The starting design was a 65-residue minibinder modelled against a bacterial acyl-CoA dehydrogenase/oxidase C-terminal domain-containing protein.

Target sequence: MVSFDFNRAFIALCAVGAALQSLEETVEYTKTRQAFGRPLAKFEGVSFQVAEHLTVLEGARLIAYKCLWLKDQGLPHTKESAMSKWLGPKAAVEAIHACLILHGHYGYNQESPLEQRMRDVIGLEIGDGPPEIMKGIVAREVYGREFMSYR

Starting design: ELSISIRTAERASKLFNKYSRKVKSEDDVEKAVEDAVEEMRAEGFDDEEIREYAESLYIVLRRMI

Modelled complex:
């Protein structure tokens, strides 16, 4: 039987993985796609977005890794599970959205992998505990049950 | 040195991304999970590692229908 803590960290990795693949494809696209006679990759407004989203995604991935490492050590990991479950999909939605904008016209094609990945990641964010529930779990781990805001 | 859970979860998450665009029905999800399990076995993951992720992979792929 799969534990909730394990499954939630796995969901975070699925969401981050979709976004990382999307960024990889977008990086290659920006090397060849031109605006004003220059590859998109040569504009800092493009490359800095890639850098920012990659950085946040790597952070979310590391939280999920910490959860799984703690699990393997037999240590408490519910907090890290909840952290990764709300952050991973959120970061992934934001990264894939940026990818869609950079692809412009092609990013809205129903056959585009970016559109499908966006739907997938939104579903991952909602399923198995939405962000508010995950943040409630994190807050419980910080404050204890005495200060829980909702019963 | 990655833990067993991290290594297996990373491979399974890549399999999720491989199949998520292909599933349109419950039957598609079941077949995708079976195919992913066979891929993991071929790559040397043991049955205990795979069993835990097969259930999770089914859960998340089912949401992509």
């Amino acid at each position: 039987m799969v534990s909730f803590d394990f499954n939630r960290a796995f969901i975070a990795l699925c969401a981050v993985g979709a976004a990382l693949q999307s960024l990889e494809e977008t990086v290659e696209y920006t090397k060849t796609r031109q605006a004003f006679g220059r590859p998109l990759a040569k504009f800092e407004g493009v490359s800095f977005q890639v850098a920012e989203h990659l950085t946040v995604l790597e952070g979310a991935r590391l939280i999920a890794y910490k959860c799984l490492w703690l699990k393997d050590q037999g240590l408490p990991h519910t907090k890290e599970s909840a952290m990764s479950k709300w952050l991973g999909p959120k970061a992934a939605v934001e990264a894939i959205h940026a990818c869609l904008i950079l692809h412009g016209h092609y990013g809205y094609n129903q056959e585009s992998p970016l559109e499908q990945r966006m739907r997938d990641v939104i579903g991952l964010e909602i399923g198995d505990g939405p962000p508010e529930i995950m943040k409630g779990i994190v807050a419980r781990e910080v404050y204890g049950r005495e200060f829980m805001s909702y019963r | 040195e990655l833990s067993i859970s991290i290594r297996t979860a990373e491979r399974a998450s890549k399999l999720f991304n491989k199949y998520s665009r292909k599933v349109k029905s419950e039957d598609d999800v079941e077949k995708a999970v079976e195919d992913a399990v066979e891929e993991m076995r071929a790559e040397g993951f043991d049955d205990e590692e795979i069993r835990e992720y097969a259930e999770s992979l089914y859960i998340v792929l089912r949401r992509m229908i």

The binder lay across a mostly helical surface. Its helix 1 ran from target D72 and Y65 past L13 and C14, and the following loop reached target Q116 and D120. Its helix 3 covered target F6 and F10, with salt bridges to target K71 and D128.

All structures here were computed, so every effect on binding is a prediction rather than a measurement. Each trial mutated the running best, which was replaced only when a variant improved on it. Residues belong to the binder unless marked as the target's.

## Trial 1: S3M, S56F

S3 hydrogen-bonded to target D72, while S56 hydrogen-bonded to target N7 and lay against target F10. Against the running best, S3M with S56F was predicted to make a much poorer binder. No reliable pose emerged. Both hydroxyls were gone, and phenylalanine may have been too large for position 56.

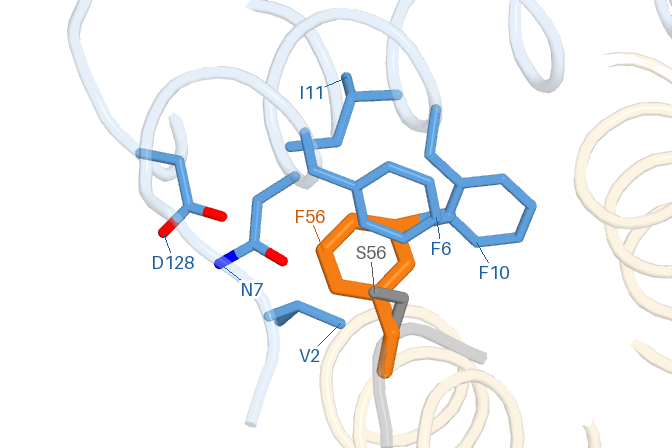
S56F near target F6, N7 and F10, with the old side chain gray, the new one orange and target residues blue. Throughout, dashed lines are the polar contacts of just the one model drawn; a bond that most other predictions lack is treated as absent in the text.

## Trial 2: S3I, I6F, Y53V

Besides S3 at target D72, this trial changed I6, against target Y65 and L68, and Y53, against target F6 and F10. The variant was expected to bind far more weakly than the running best. It could not be placed with confidence, so blame was hard to assign, though valine probably covered less of the target's rings than tyrosine had.

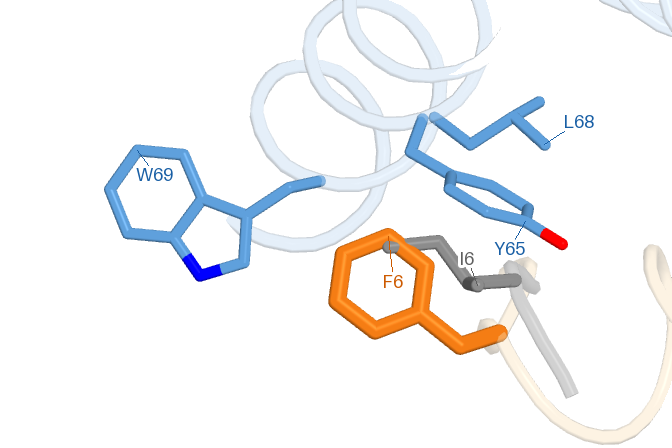
I6F near target Y65, L68 and W69.

## Trial 3: A12F, F16M, E55D

A12 touched target F10, F16 rested on target C14 and L124, and E55 hydrogen-bonded to the backbone of target V2. The computed verdict was that these mutations greatly weakened binding. The pose was uncertain, but a ring replacing a close-packed methyl at position 12 could have caused crowding.

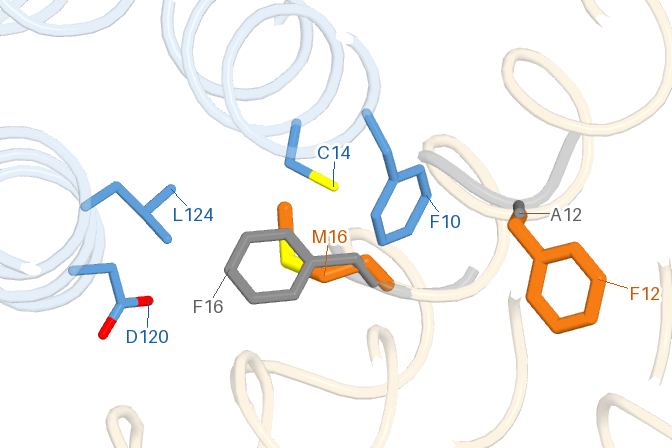
F16M and A12F near target F10, C14, D120 and L124.

## Trial 4: S5F, A12Q

S5 touched target L68 and hydrogen-bonded to target D72 through both backbone and side chain; A12 faced target F10. In our computational screen, the pair was predicted to weaken binding sharply. Again no dependable pose formed. Both mutations enlarged small residues, suggesting limited room beneath helix 1.

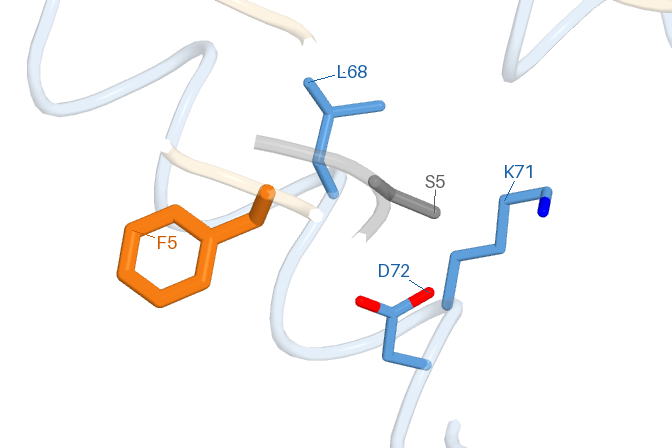
S5F, laid onto the earlier design's pose, near target L68, K71 and D72.

## Trial 5: A9V, E52Q, L57M

A9 grazed target F10, L13 and L68, and L57 grazed target F10. E52 touched target F6 and formed a salt bridge with target K71. After these mutations, the modelled binder held on more loosely than the running best. V9 packed more fully and M57 changed little, but the salt bridge and E55's hydrogen bond disappeared. The added packing apparently did not compensate.

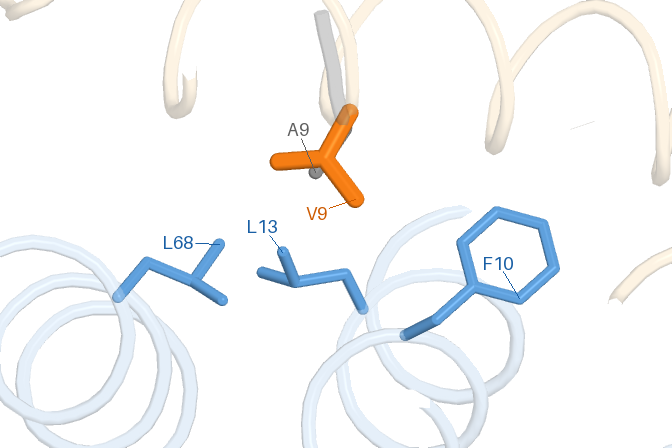
A9V near target F10, L13 and L68.

## Trial 6: A12V, R63G

A12 sat on target F10, while R63 lay against target G127 and paired with target D128. Compared with the running best, the variant was predicted to be a poorer binder. V12 kept its contact, but G63 made no lasting one. Glycine removed the charge pair and may also have destabilized helix 3.

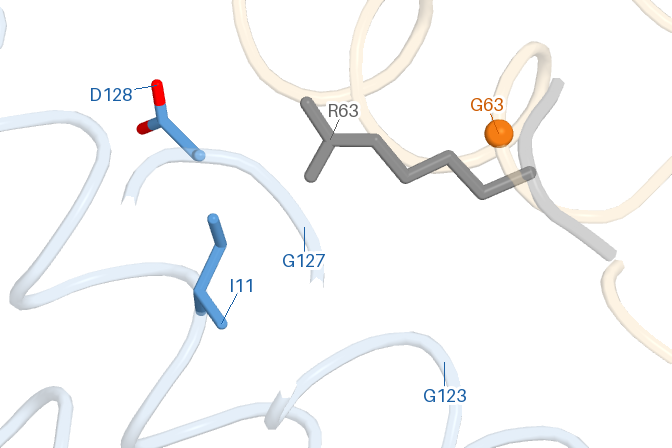
R63G near target I11, G123, G127 and D128.

## Trial 7: S3L, S5A, A12G

Both serines hydrogen-bonded to target D72, and A12 met target F10. This variant was expected to show weaker binding than the running best. A5 kept its backbone bond, but L3 only brushed target D72 and G12 hardly reached target F10. Losing two hydroxyls and a packing methyl plausibly added up.

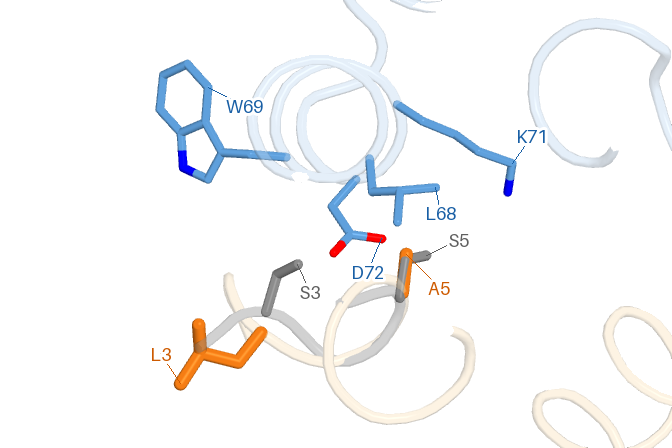
S5A and S3L near target L68, W69, K71 and D72.

## Trial 8: E52D, I59V

E52 engaged target F6 and K71, whereas I59 only skimmed target N7 and D128. The prediction was that shortening both left binding about unchanged, so neither mutation was kept. D52 touched target V2 instead, and V59 lost contact. The salt bridge to target K71 therefore seemed dispensable.

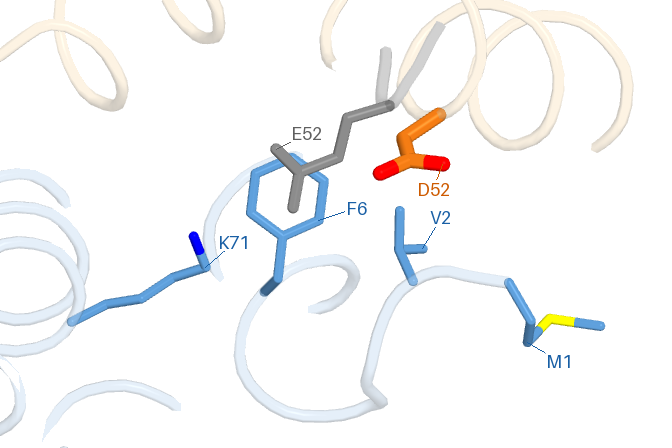
E52D near target M1, V2, F6 and K71.

## Trial 9: E10P, E52R

E10 packed against and hydrogen-bonded to target Y65, and E52 paired with target K71. In the screen, these mutations were predicted to weaken binding. No trustworthy pose resulted. Proline may have disrupted helix 1, and arginine may have been repelled by the target's lysine.

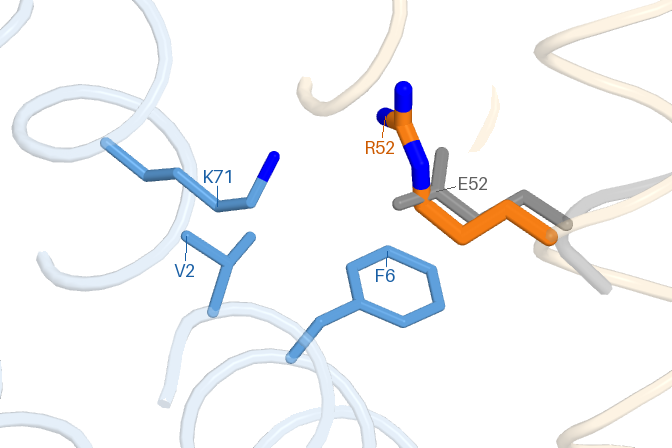
E52R near target V2, F6 and K71.

## Trial 10: S13E, E55K, V60I

S13 lay against target L13 and C14, E55 bonded to the backbone of target V2, and V60 touched target F10. After these mutations, the binder was predicted to hold on much more tightly, and it became the running best.

E13 formed a salt bridge with target R61, hydrogen-bonded to target Y65 and packed against target L13 and G17. T8 and A9 gained packing, although S3 and I4 lost their bonds to target D72. K55 touched target V2 without the hydrogen bond, and I60 stayed on target F10. Glutamate's reach and charge offered the likeliest explanation, but it was never tested alone.

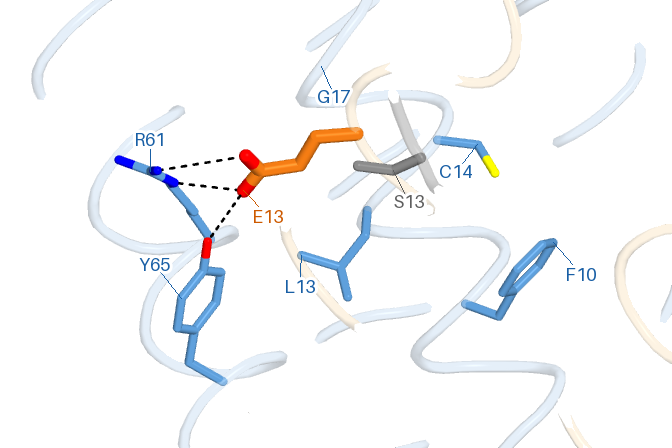
S13E near target L13, G17, R61 and Y65.

## Trial 11: K55E, M64L

K55 rested on target V2, and M64 now had no persistent contact. Against the new running best, K55E with M64L was predicted to make a better binder, and both were carried forward. E55 made no stable contact and L64 only grazed target D120, so their own contacts did not explain the gain. Elsewhere, S5, T8 and Y53 gained packing on target W69, L68 and F6, respectively, while R63 lost its salt bridge.

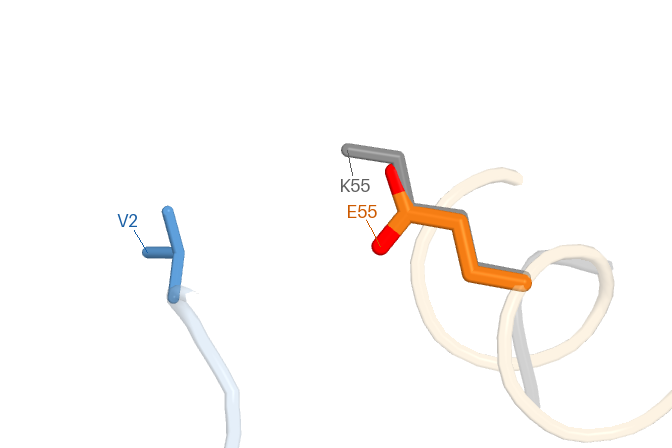
K55E near target V2.

## Trial 12: S20Y, Y53L

S20, in the loop, hydrogen-bonded to target D120, and Y53 spanned target F6 and F10. The variant was expected to bind much more weakly than the running best. Y20 traded that bond for contacts with target Q116 and R117, and L53 retained only target F10. Helix 1 also lost packing, suggesting that the changes unsettled the wider fit.

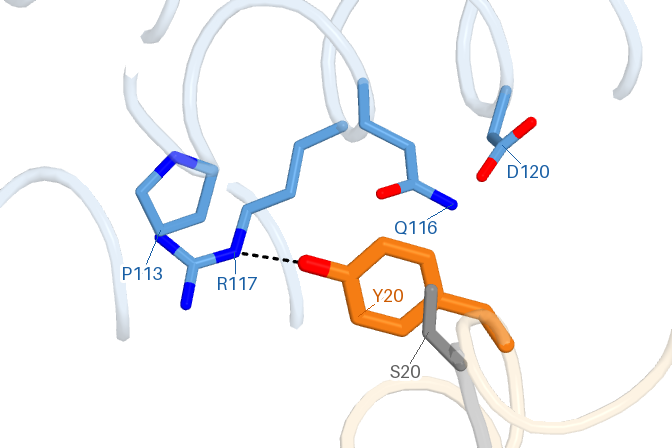
S20Y near target Q116, R117 and D120.

## Trial 13: S3L, E52L

S3 no longer touched the target consistently, while E52 still engaged target F6 and K71. The modelling suggested that the two leucines greatly weakened binding. L3 brushed target W69 and D72, and L52 kept target F6 without the salt bridge. S5, T8 and E13 all lost some packing, so the cost may have come from disturbing helix 1.

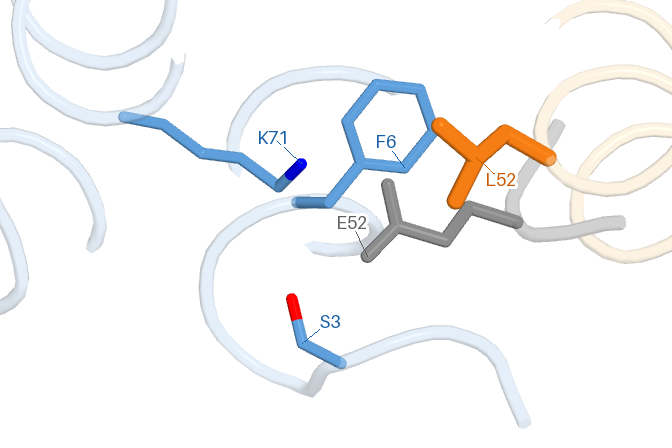
E52L near target S3, F6 and K71.

## Trial 14: S3L, A12G, E13S

S3 had no firm partner, A12 touched target F10 and L13, and E13 bonded to target R61 and Y65. Our screen predicted that these mutations would weaken binding severely. The pose shifted: S13 returned to target L13 and C14, while L3 and G12 made only glancing contacts. This fitted an anchoring role for E13, although the other two mutations had also appeared in earlier predicted losses.

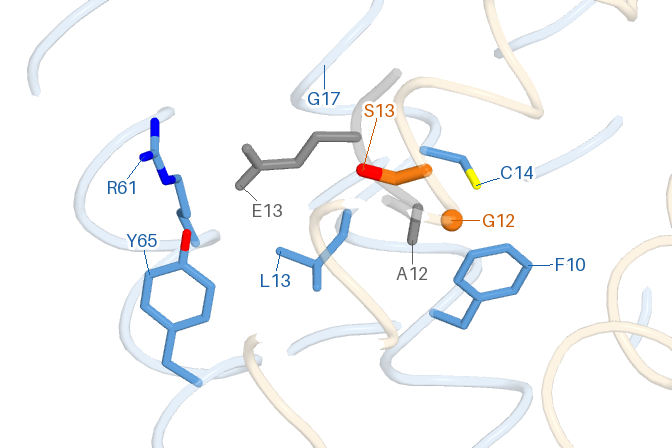
E13S and A12G near target F10, L13, R61 and Y65.

## Trial 15: S5V, F16W

S5 touched target L68 and W69, with a backbone bond to target D72. F16 nestled among target C14, D120, V121 and L124. After the mutations, the binder was expected to hold on more loosely than the running best. V5 lost the backbone bond. W16 hydrogen-bonded to target D120 but moved toward target A18, P113 and R117, perhaps because it was too large for the phenylalanine's hydrophobic site.

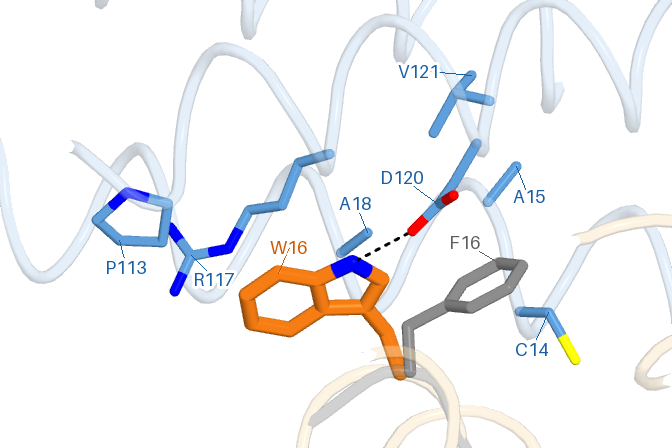
F16W near target C14, A18, P113, R117 and D120.

## Trial 16: A9Q, R21Q

A9 packed against target L13 and Y65. R21 touched target Q116 and hydrogen-bonded to the backbone of target E111 and S112. Relative to the running best, the variant was predicted to be a far poorer binder. Q9 gained a bond to target Y65 while E13 lost its own, suggesting competition. The shorter Q21 lost both backbone bonds.

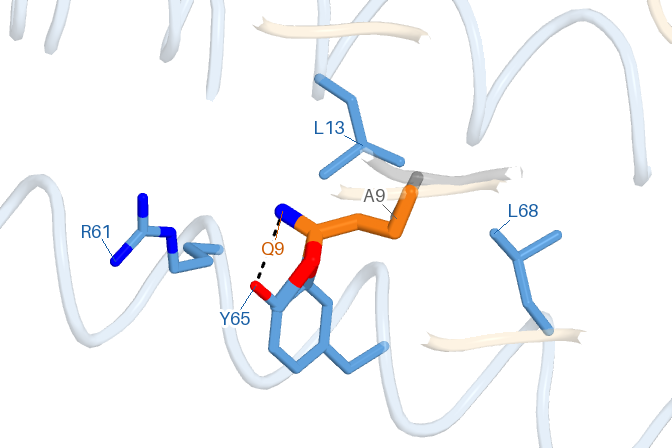
A9Q near target L13, R61, Y65 and L68.

## Trial 17: Y53F, S56A

Both original residues packed against target F6 and F10, and S56 also hydrogen-bonded to target N7. The variant was expected to show far weaker binding than the running best. F53 and A56 each retained only target F10, and helix 1 lost packing too. One or both hydroxyls probably helped seat helix 3.

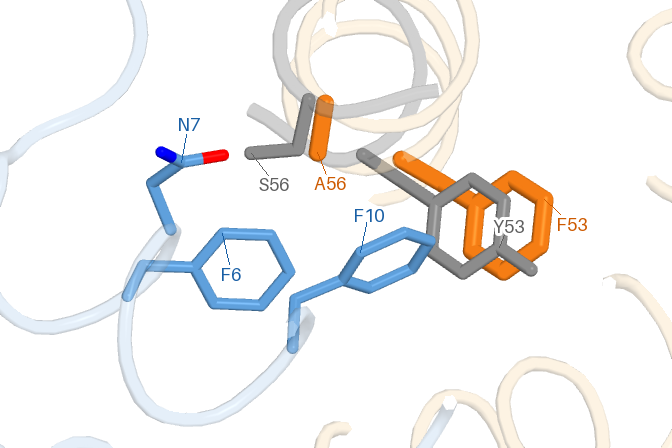
S56A and Y53F near target F6, N7 and F10.

## Trial 18: S5A, I6L, E52L

S5 met target L68, W69 and D72, I6 touched target Y65, and E52 engaged target F6 and K71. By prediction, the mutations left binding essentially unchanged, and they were not kept. All three positions retained their packing, and A5 kept the backbone bond to target D72. Only position 52's salt bridge was missing from their contacts. Tolerance of E52L here made S3L the likelier culprit in trial 13.

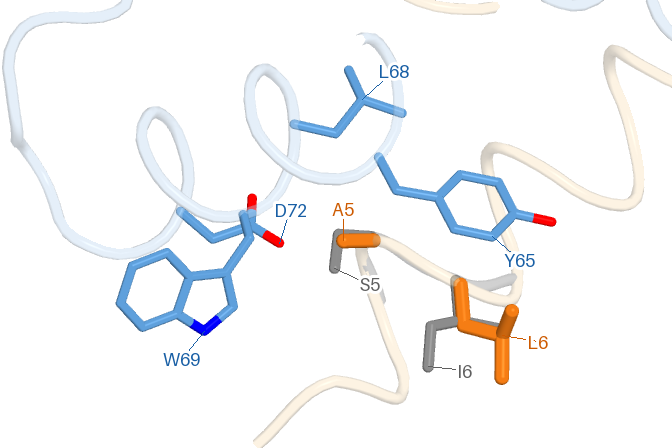
S5A and I6L near target Y65, L68, W69 and D72.

## The final design

The overall best came from trial 11. It carried S13E, V60I and M64L, with position 55 restored to glutamate. Its modelled interface was confident, and its predicted binding was far better than the starting design's.

Final design: ELSISIRTAERAEKLFNKYSRKVKSEDDVEKAVEDAVEEMRAEGFDDEEIREYAESLYIILRRLI

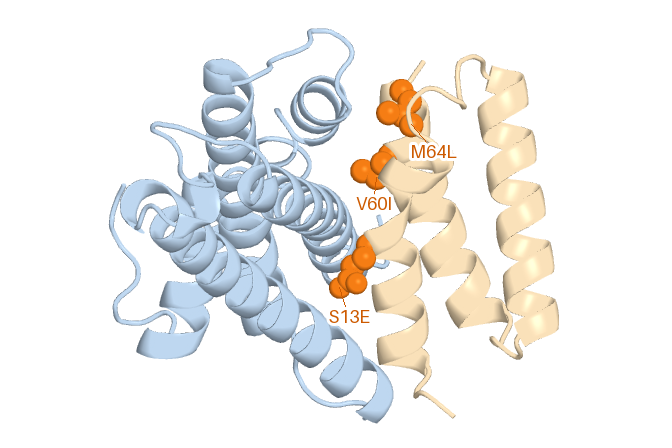
The final complex, with the target pale blue, the binder pale orange and side chains that differ from the start as orange spheres.

## What the target wants

The predictions favored a closely fitted helix 1, though mutations always came in groups and individual roles remain inferences. Glutamate at 13 paired with target R61 and Y65, alanines at 9 and 12 allowed a close approach, and phenylalanine at 16 filled the site by target C14, V121 and L124. Serine or alanine suited position 5, preserving the backbone bond to target D72.

In the loop, the models favored a small hydroxyl at 20 for target D120 and a long arginine at 21 for the backbone of target E111 and S112. On helix 3, they favored Y53 and S56 over target F6 and F10, with S56 bonding to target N7 and I60 adding hydrophobic cover. The salt bridge from position 52 appeared optional.

The predictions argued against large hydrophobic residues at 3, bulkier side chains at 5, 9, 12, 16, 20 or 56, and glycine or proline at the helical positions tried. New contacts were no guarantee of better predicted binding when existing ones were displaced.